# Side-chain replacements in a minibinder for a DUF977 family protein

Our target is a DUF977 family protein from Enterobacteriaceae: MEQSLKKRILKYIRIMQPVKLSTLLSDLNIDRESYYAATLFLRQERKIIQAGRFGIFAGDEAYMEWRAKHGRQINNNVP

We start from this minibinder: SPPLSPKERQEIIEMAIRIFKLFLKENADKNLSFETLVTNFKSILDILYGEVGQPNEVSEQEIKNIVKEVL

Predicted complex (target, then binder):
């Protein structure tokens, strides 16, 4: 009957990646603690990748594809 | 980065405990071993310390003690 929070979060990330945590929490109307509790196993299984300032991705493959497409722009930015 | 103050460390541990209790509630129907519970609490601490750019410095023994107290 009720869709689990874990599934809602993963579905959201697949659609919105790359996405900041603050945006995700606001859009889903959940708090940070609920997010971490619901996604702990997903992070351990690498089904969710939190890539620092780049945002959150739905797994290694999605993150690596994004990095390959945007890697030259990122690598060419000097401090 | 400078190391965390005792207050900041305690705030991280308290947040980790709140997250852990929610995790336990969501998994109350599972027969999770003590070692699995310790591993999951450590993972929560690793996440929270990572957010502030610090290595997780909470000892394995302190982690075990906290898990026992929560249970």
């Amino acid at each position: 009957m009720e869709q689990s929070l874990k599934k809602r979060i993963l579905k959201y990330i697949r659609i919105m990646q790359p996405v900041k945590l603050s945006t995700l929490l606001s859009d889903l109307n959940i708090d940070r603690e609920s997010y971490y509790a619901a996604t702990l196993f997903l992070r351990q299984e690498r089904k969710i990748i939190q890539a620092g300032r780049f945002g959150i991705f739905a797994g290694d493959e999605a993150y690596m594809e994004w990095r390959a497409k945007h890697g030259r722009q990122i690598n060419n930015n000097v401090p | 980065s400078p190391p965390l103050s005792p207050k900041e460390r305690q705030e991280i541990i308290e947040m980790a405990i709140r997250i852990f209790k929610l995790f336990l509630k969501e998994n109350a129907d599972k027969n999770l071993s003590f070692e699995t519970l310790v591993t999951n609490f450590k993972s929560i601490l690793d996440i929270l310390y990572g957010e502030v750019g610090q290595p997780n410095e909470v000892s394995e023994q302190e982690i075990k003690n906290i898990v026992k107290e929560v249970l």

Every structure and outcome here is a computed prediction, untested by experiment.

1. We begin with L22Q and E26L in the binder's first helix. L22 rests against target E33, while E26 only grazes target A37 and A38. Judged against the starting design, our reference until something improves on it, this variant's predicted hold is far looser. No reliable bound arrangement emerges. Making position 22 polar may be the cause, but we cannot separate the two replacements.

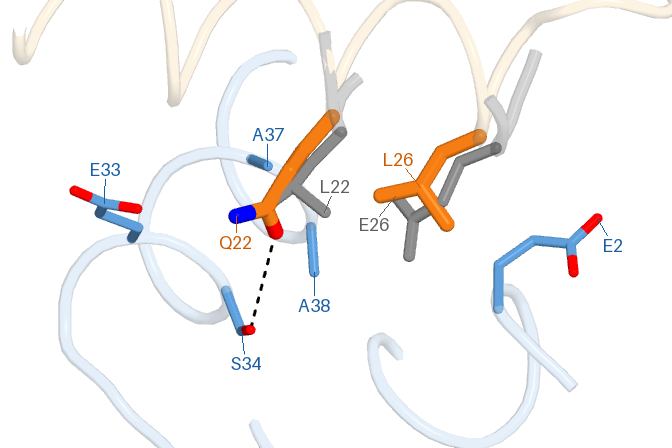
L22Q and E26L near target E33, A37 and A38, with old side chains gray, new ones orange and target residues blue. These views use one predicted model apiece and draw its polar contacts as dashes; some don't hold up in repeat predictions, and the text doesn't count them.

2. Now L22H alone replaces that leucine beside target E33. The variant shows greatly reduced predicted binding, and the binder cannot be placed with confidence. Even glutamate has a hydrocarbon stretch for leucine to lean on, and a polar, rigid histidine ring probably fits there poorly.

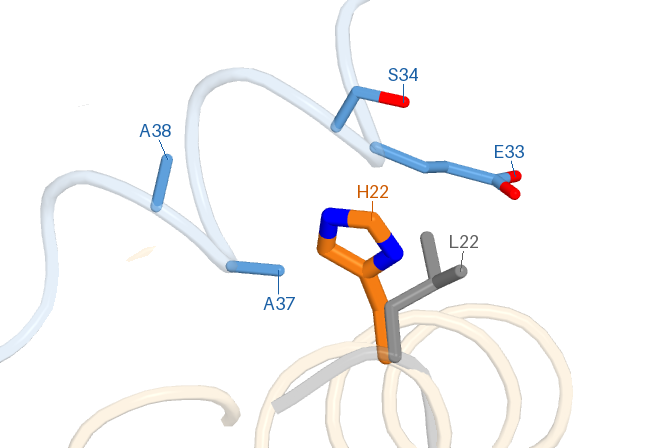
L22H, laid onto the earlier design's pose, near target E33, S34 and A37.

3. With L22I, the same leucine against target E33 becomes its isomer. For predicted binding, the replacement is about neutral, so the reference keeps leucine. Isoleucine touches target E33 and also A37, which suggests that either branched hydrocarbon can serve here.

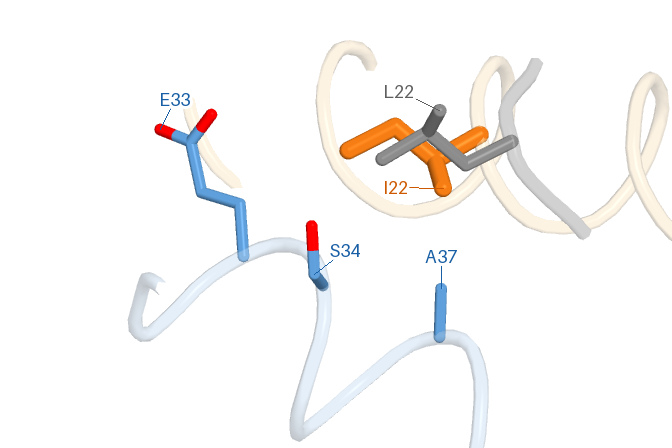
L22I beside target E33, S34 and A37.

4. In the binder's second helix, S43D replaces a serine that hydrogen-bonds to target Q44. Introducing it is predicted to raise binding greatly, and this variant becomes the reference. Aspartate bonds to the same partner, so the contacts alone do not explain the gain. Perhaps its short, charged side chain accepts a stronger hydrogen bond from the glutamine amide.

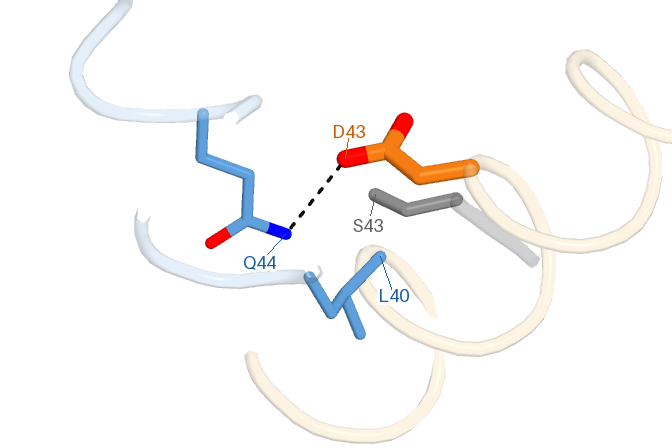
S43D with target L40 and Q44.

5. Next come R18D and I19M. Binder R18 lies against target E33 and forms a salt bridge with it, while I19 nestles among target E33, Y36 and A37. If the binder acquires both, we expect a far less stable complex. No dependable pose is found. Aspartate would face a like charge, a plausible penalty, although the flexible methionine could also contribute.

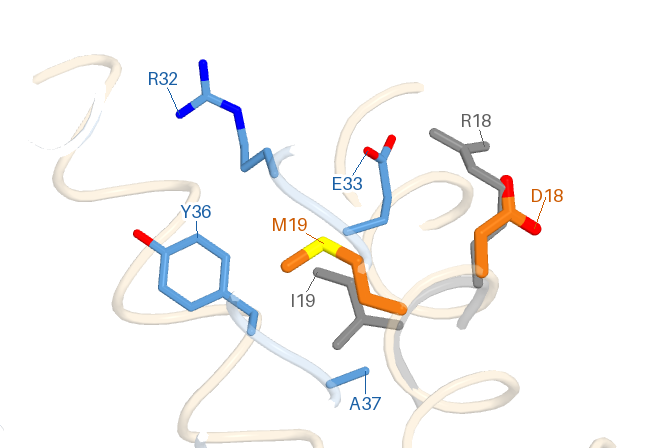
R18D and I19M near target E33, Y36 and A37.

6. Consider D43E and I44L, where binder D43 hydrogen-bonds to target Q44 and I44 touches target L40. With these on the binder, predicted binding is down against the reference. E43 trades the hydrogen bond for contact with target L40 and a salt bridge to target R43, while L44 still meets L40. Elsewhere, binder N27 and T36 reach target F41, binder K30 approaches the like-charged target K6, and binder R18 stops packing against target E33. The new contacts apparently fail to offset the costs, though neither replacement is isolated.

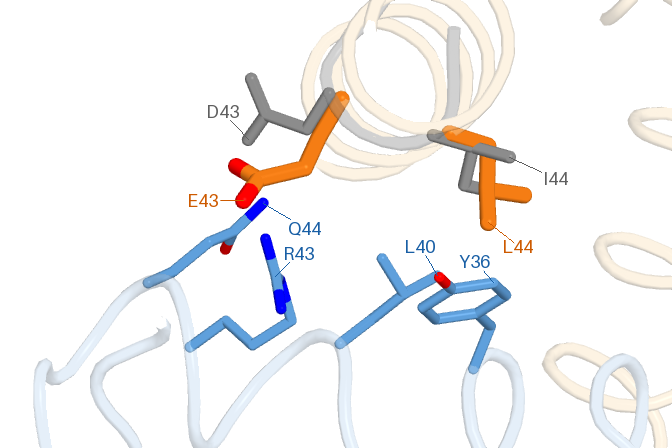
D43E and I44L with target L40, R43 and Q44.

7. This variant pairs E26L with N40R. Binder E26 skims target A37 and A38, and N40 sits against target L40 while hydrogen-bonding to target Q44. Compared with the reference, the modelled hold is much looser, with no trustworthy pose. A long arginine may be unable to reproduce asparagine's close contacts, but E26L could share the blame.

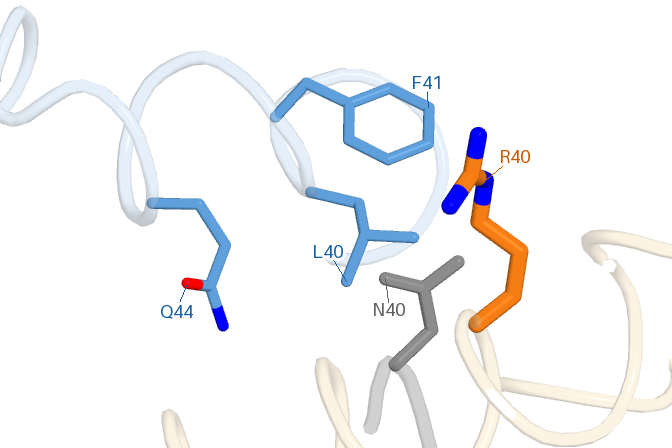
N40R near target L40, F41 and Q44.

8. Take N27Q and L48K. Binder N27 just brushes target F41, and L48 leans on target Y36. The variant shows sharply reduced binding in the prediction, and its placement is uncertain. Of the two, I suspect the lysine, which would put a charge where leucine covers an aromatic ring.

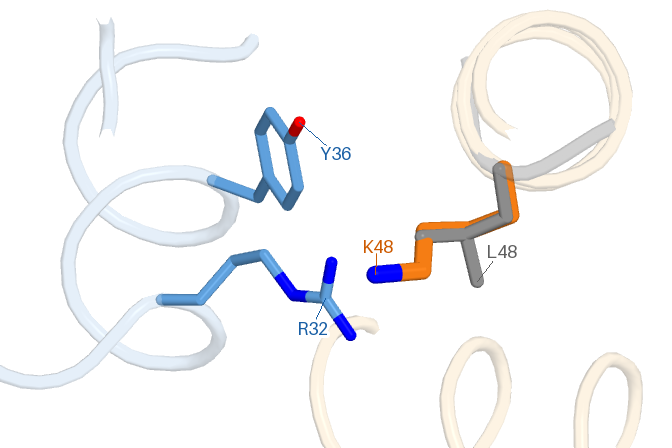
L48K, superimposed on the earlier pose, with target R32 and Y36.

9. R18V changes just the binder arginine that touches target E33 and pairs with its charge. For predicted binding, this is strongly detrimental, and no convincing complex appears. Valine brings no repelling charge, so losing arginine's charge and reach seems costly in itself, consistent with variant 5.

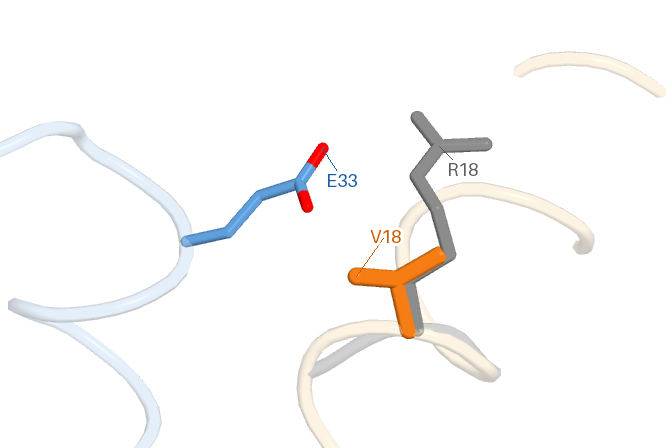
R18V, overlaid on the earlier pose, beside target E33.

10. Here we have L22F and F23G. In the current reference, binder L22 contacts target E33 and A37, and F23 covers target A37, L40 and F41. Introducing the pair is expected to lower binding greatly, and the pose is unresolved. Glycine removes a broad hydrophobic contact and tends to weaken helices, while phenylalanine may crowd position 22. Either could be responsible.

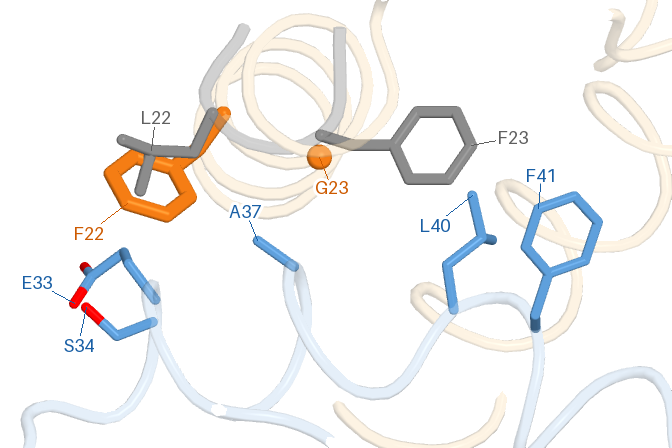
L22F and F23G near target E33, A37, L40 and F41.

11. L22I returns, now with G50A. Binder L22 touches target E33 and A37, while G50, in the second helix, has no lasting target contact. With both replacements, the complex is predicted to be more stable, and we carry them forward in a new reference. I22 keeps the same partners, and binder I47 loses contact with target R43, so the contacts offer no clear explanation. Alanine may steady the helix better than glycine. L22I's earlier neutrality fits that idea, but it comes from a different background, and G50A is not isolated.

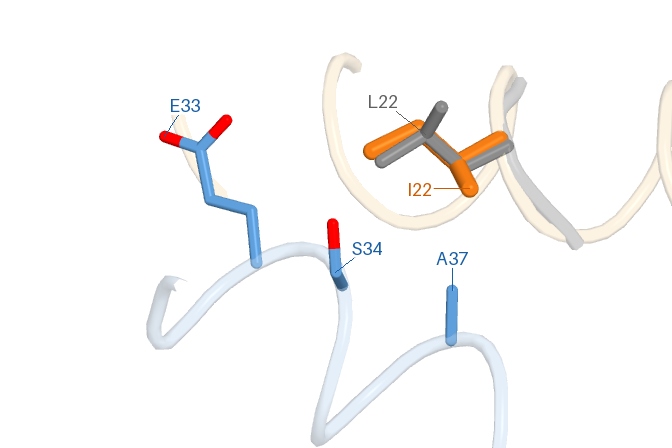
L22I among target E33, S34 and A37.

12. Turn to F23Y and E26A. Binder F23 lies across target A37, L40 and F41, whereas E26 now makes no persistent contact. With this pair on the binder, computed binding is far down against the reference, and no pose can be trusted. Tyrosine's hydroxyl may be expensive to bury against that nonpolar patch, though we cannot exclude an effect of E26A.

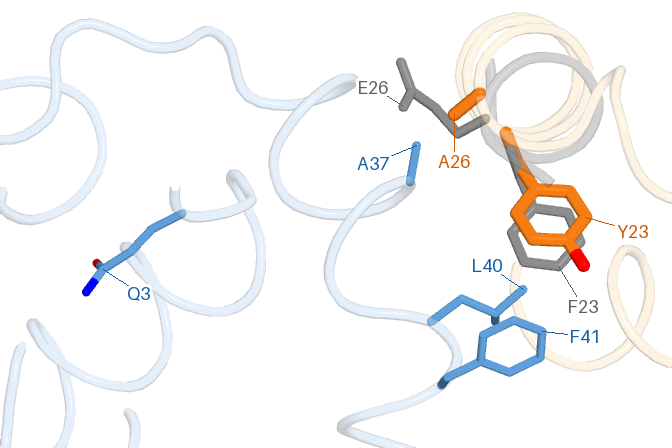
F23Y and E26A with target A37, L40 and F41.

13. Now we try D43Q and E51W. Binder D43 hydrogen-bonds to target Q44. Binder E51 forms a salt bridge with target R32, and both touches and hydrogen-bonds to target Y36. Set beside the reference, this variant's predicted grip is far looser, with no clear bound geometry. Both carboxylates are gone and tryptophan cannot form the salt bridge, so lost polar pairing is a likely cause.

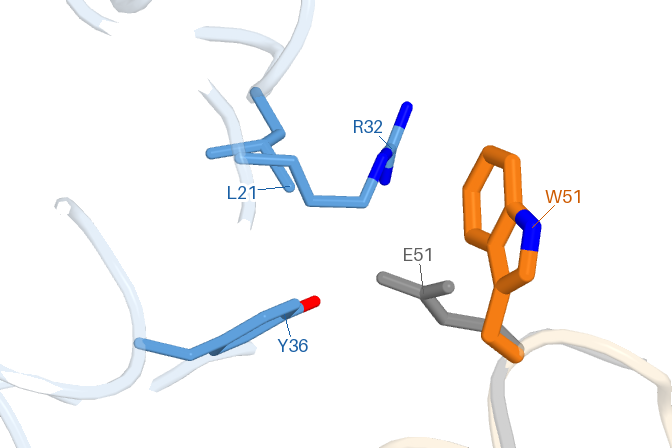
E51W, placed on the earlier pose, near target L21, R32 and Y36.

14. I19V and I47A shorten a side chain on each of the binder's first two helices. I19 contacts target E33, Y36 and A37, and I47 contacts target Y36 and Q50. The variant shows improved predicted binding and becomes the reference. V19 retains its partners, while A47 keeps only Y36. Packing is also lost between binder R18 and target E33, and between binder L32 and target F41. These losses do not explain a gain, but less bulk around target Y36 may let the helices settle more comfortably.

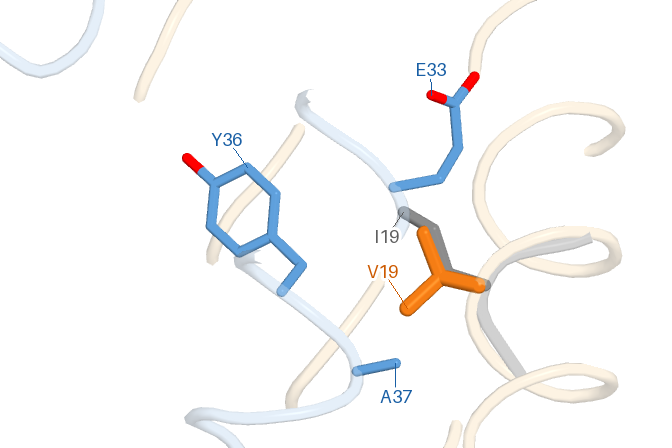
I19V against target E33, Y36 and A37.

15. Look at V19F with F23L. Binder V19 sits among target E33, Y36 and A37, and F23 meets target L40 and F41. For binding, the pair is predicted to be highly detrimental, leaving the binder without a reliable position. A ring may overfill position 19, while leucine may cover too little at 23.

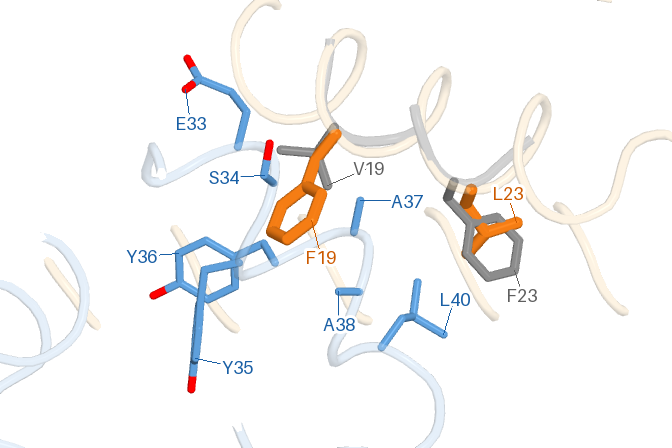
V19F and F23L, laid over the earlier pose, near target E33, Y36, A37 and L40.

16. F23K and L48E replace the binder phenylalanine on target L40 and F41 and the binder leucine on target Y36. Introducing them lowers computed binding steeply, and no credible complex results. Charged groups are costly to strip of water, which probably makes them poor substitutes at these hydrophobic contacts.

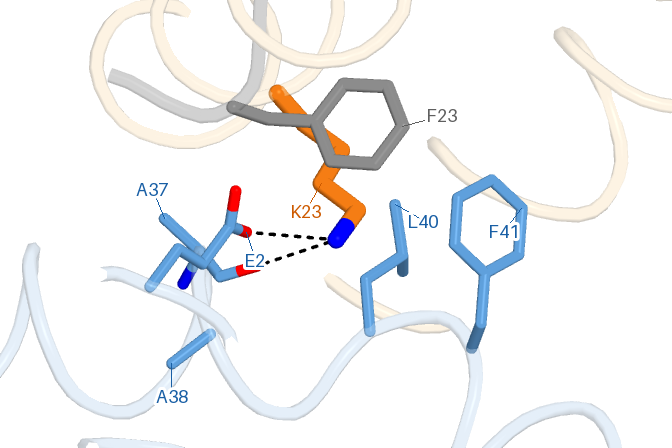
F23K near target A37, L40 and F41.

17. V19I restores isoleucine where the binder's valine touches target E33, Y36 and A37. Given this replacement, we expect a complex about as stable as before, so the reference keeps valine. I19 has the same partners, and binder R18 again rests against target E33. Since reversing I19V matters so little, I47A probably accounts for the gain in variant 14.

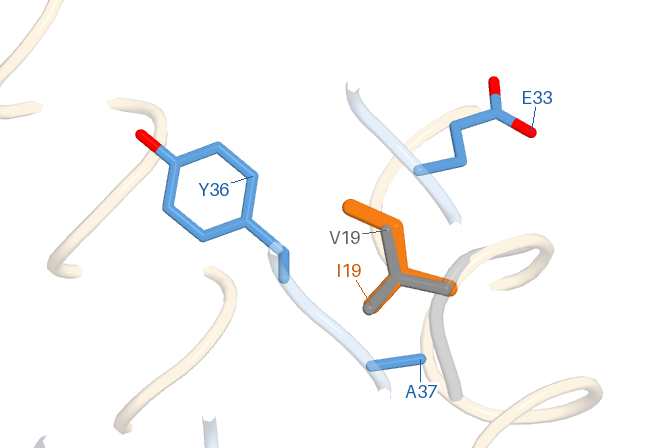
V19I beside target E33, Y36 and A37.

18. L48Y and E51P alter two binder residues that touch target Y36, with E51 also hydrogen-bonding to it and forming a salt bridge to target R32. With these on the binder, predicted binding falls far below the reference, and the pose is uncertain. Proline cannot make those polar contacts and may disrupt the helix, while tyrosine may be too bulky.

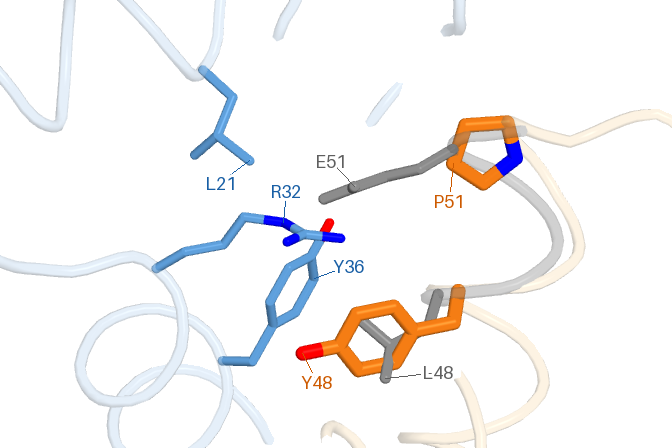
L48Y and E51P, set onto the earlier pose, with target L21, R32 and Y36.

The best design overall is variant 14, carrying I19V, L22I, S43D, I47A and G50A. It is predicted to bind far better than the starting design, with a confidently modelled interface.

Here is its sequence: SPPLSPKERQEIIEMAIRVFKIFLKENADKNLSFETLVTNFKDILDALYAEVGQPNEVSEQEIKNIVKEVL

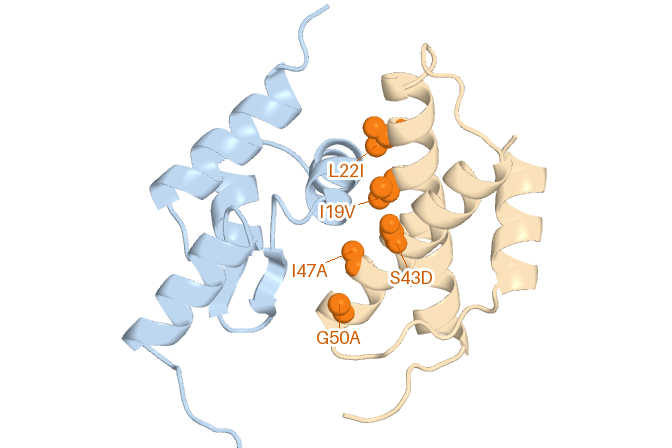
The whole final complex, with the target pale blue, the binder pale orange and side chains that differ from the start as orange spheres.

So what does this target want? The predictions favor two binder helices that cover target Y36, A37, L40 and F41 with nonpolar side chains. On the binder, that means valine or isoleucine at 19, leucine or isoleucine at 22, phenylalanine at 23, and retaining I44 and L48, with M15 against target R32 and E33. Alanine appears preferable at 47 and may support the helix at 50.

Around that core, the predictions favor matched polar partners: binder R18 for target E33, binder E51 for target R32 and Y36, and binder N40 and D43 for target Q44. Aspartate at 43 gives the clearest gain from a single replacement.

They argue most directly against histidine at binder position 22 and against giving up R18. On the weaker evidence of paired replacements, they also disfavor changing F23, adding rings at 19, 22 or 48, putting charges into the nonpolar core, and disturbing the polar contacts at 40, 43 and 51.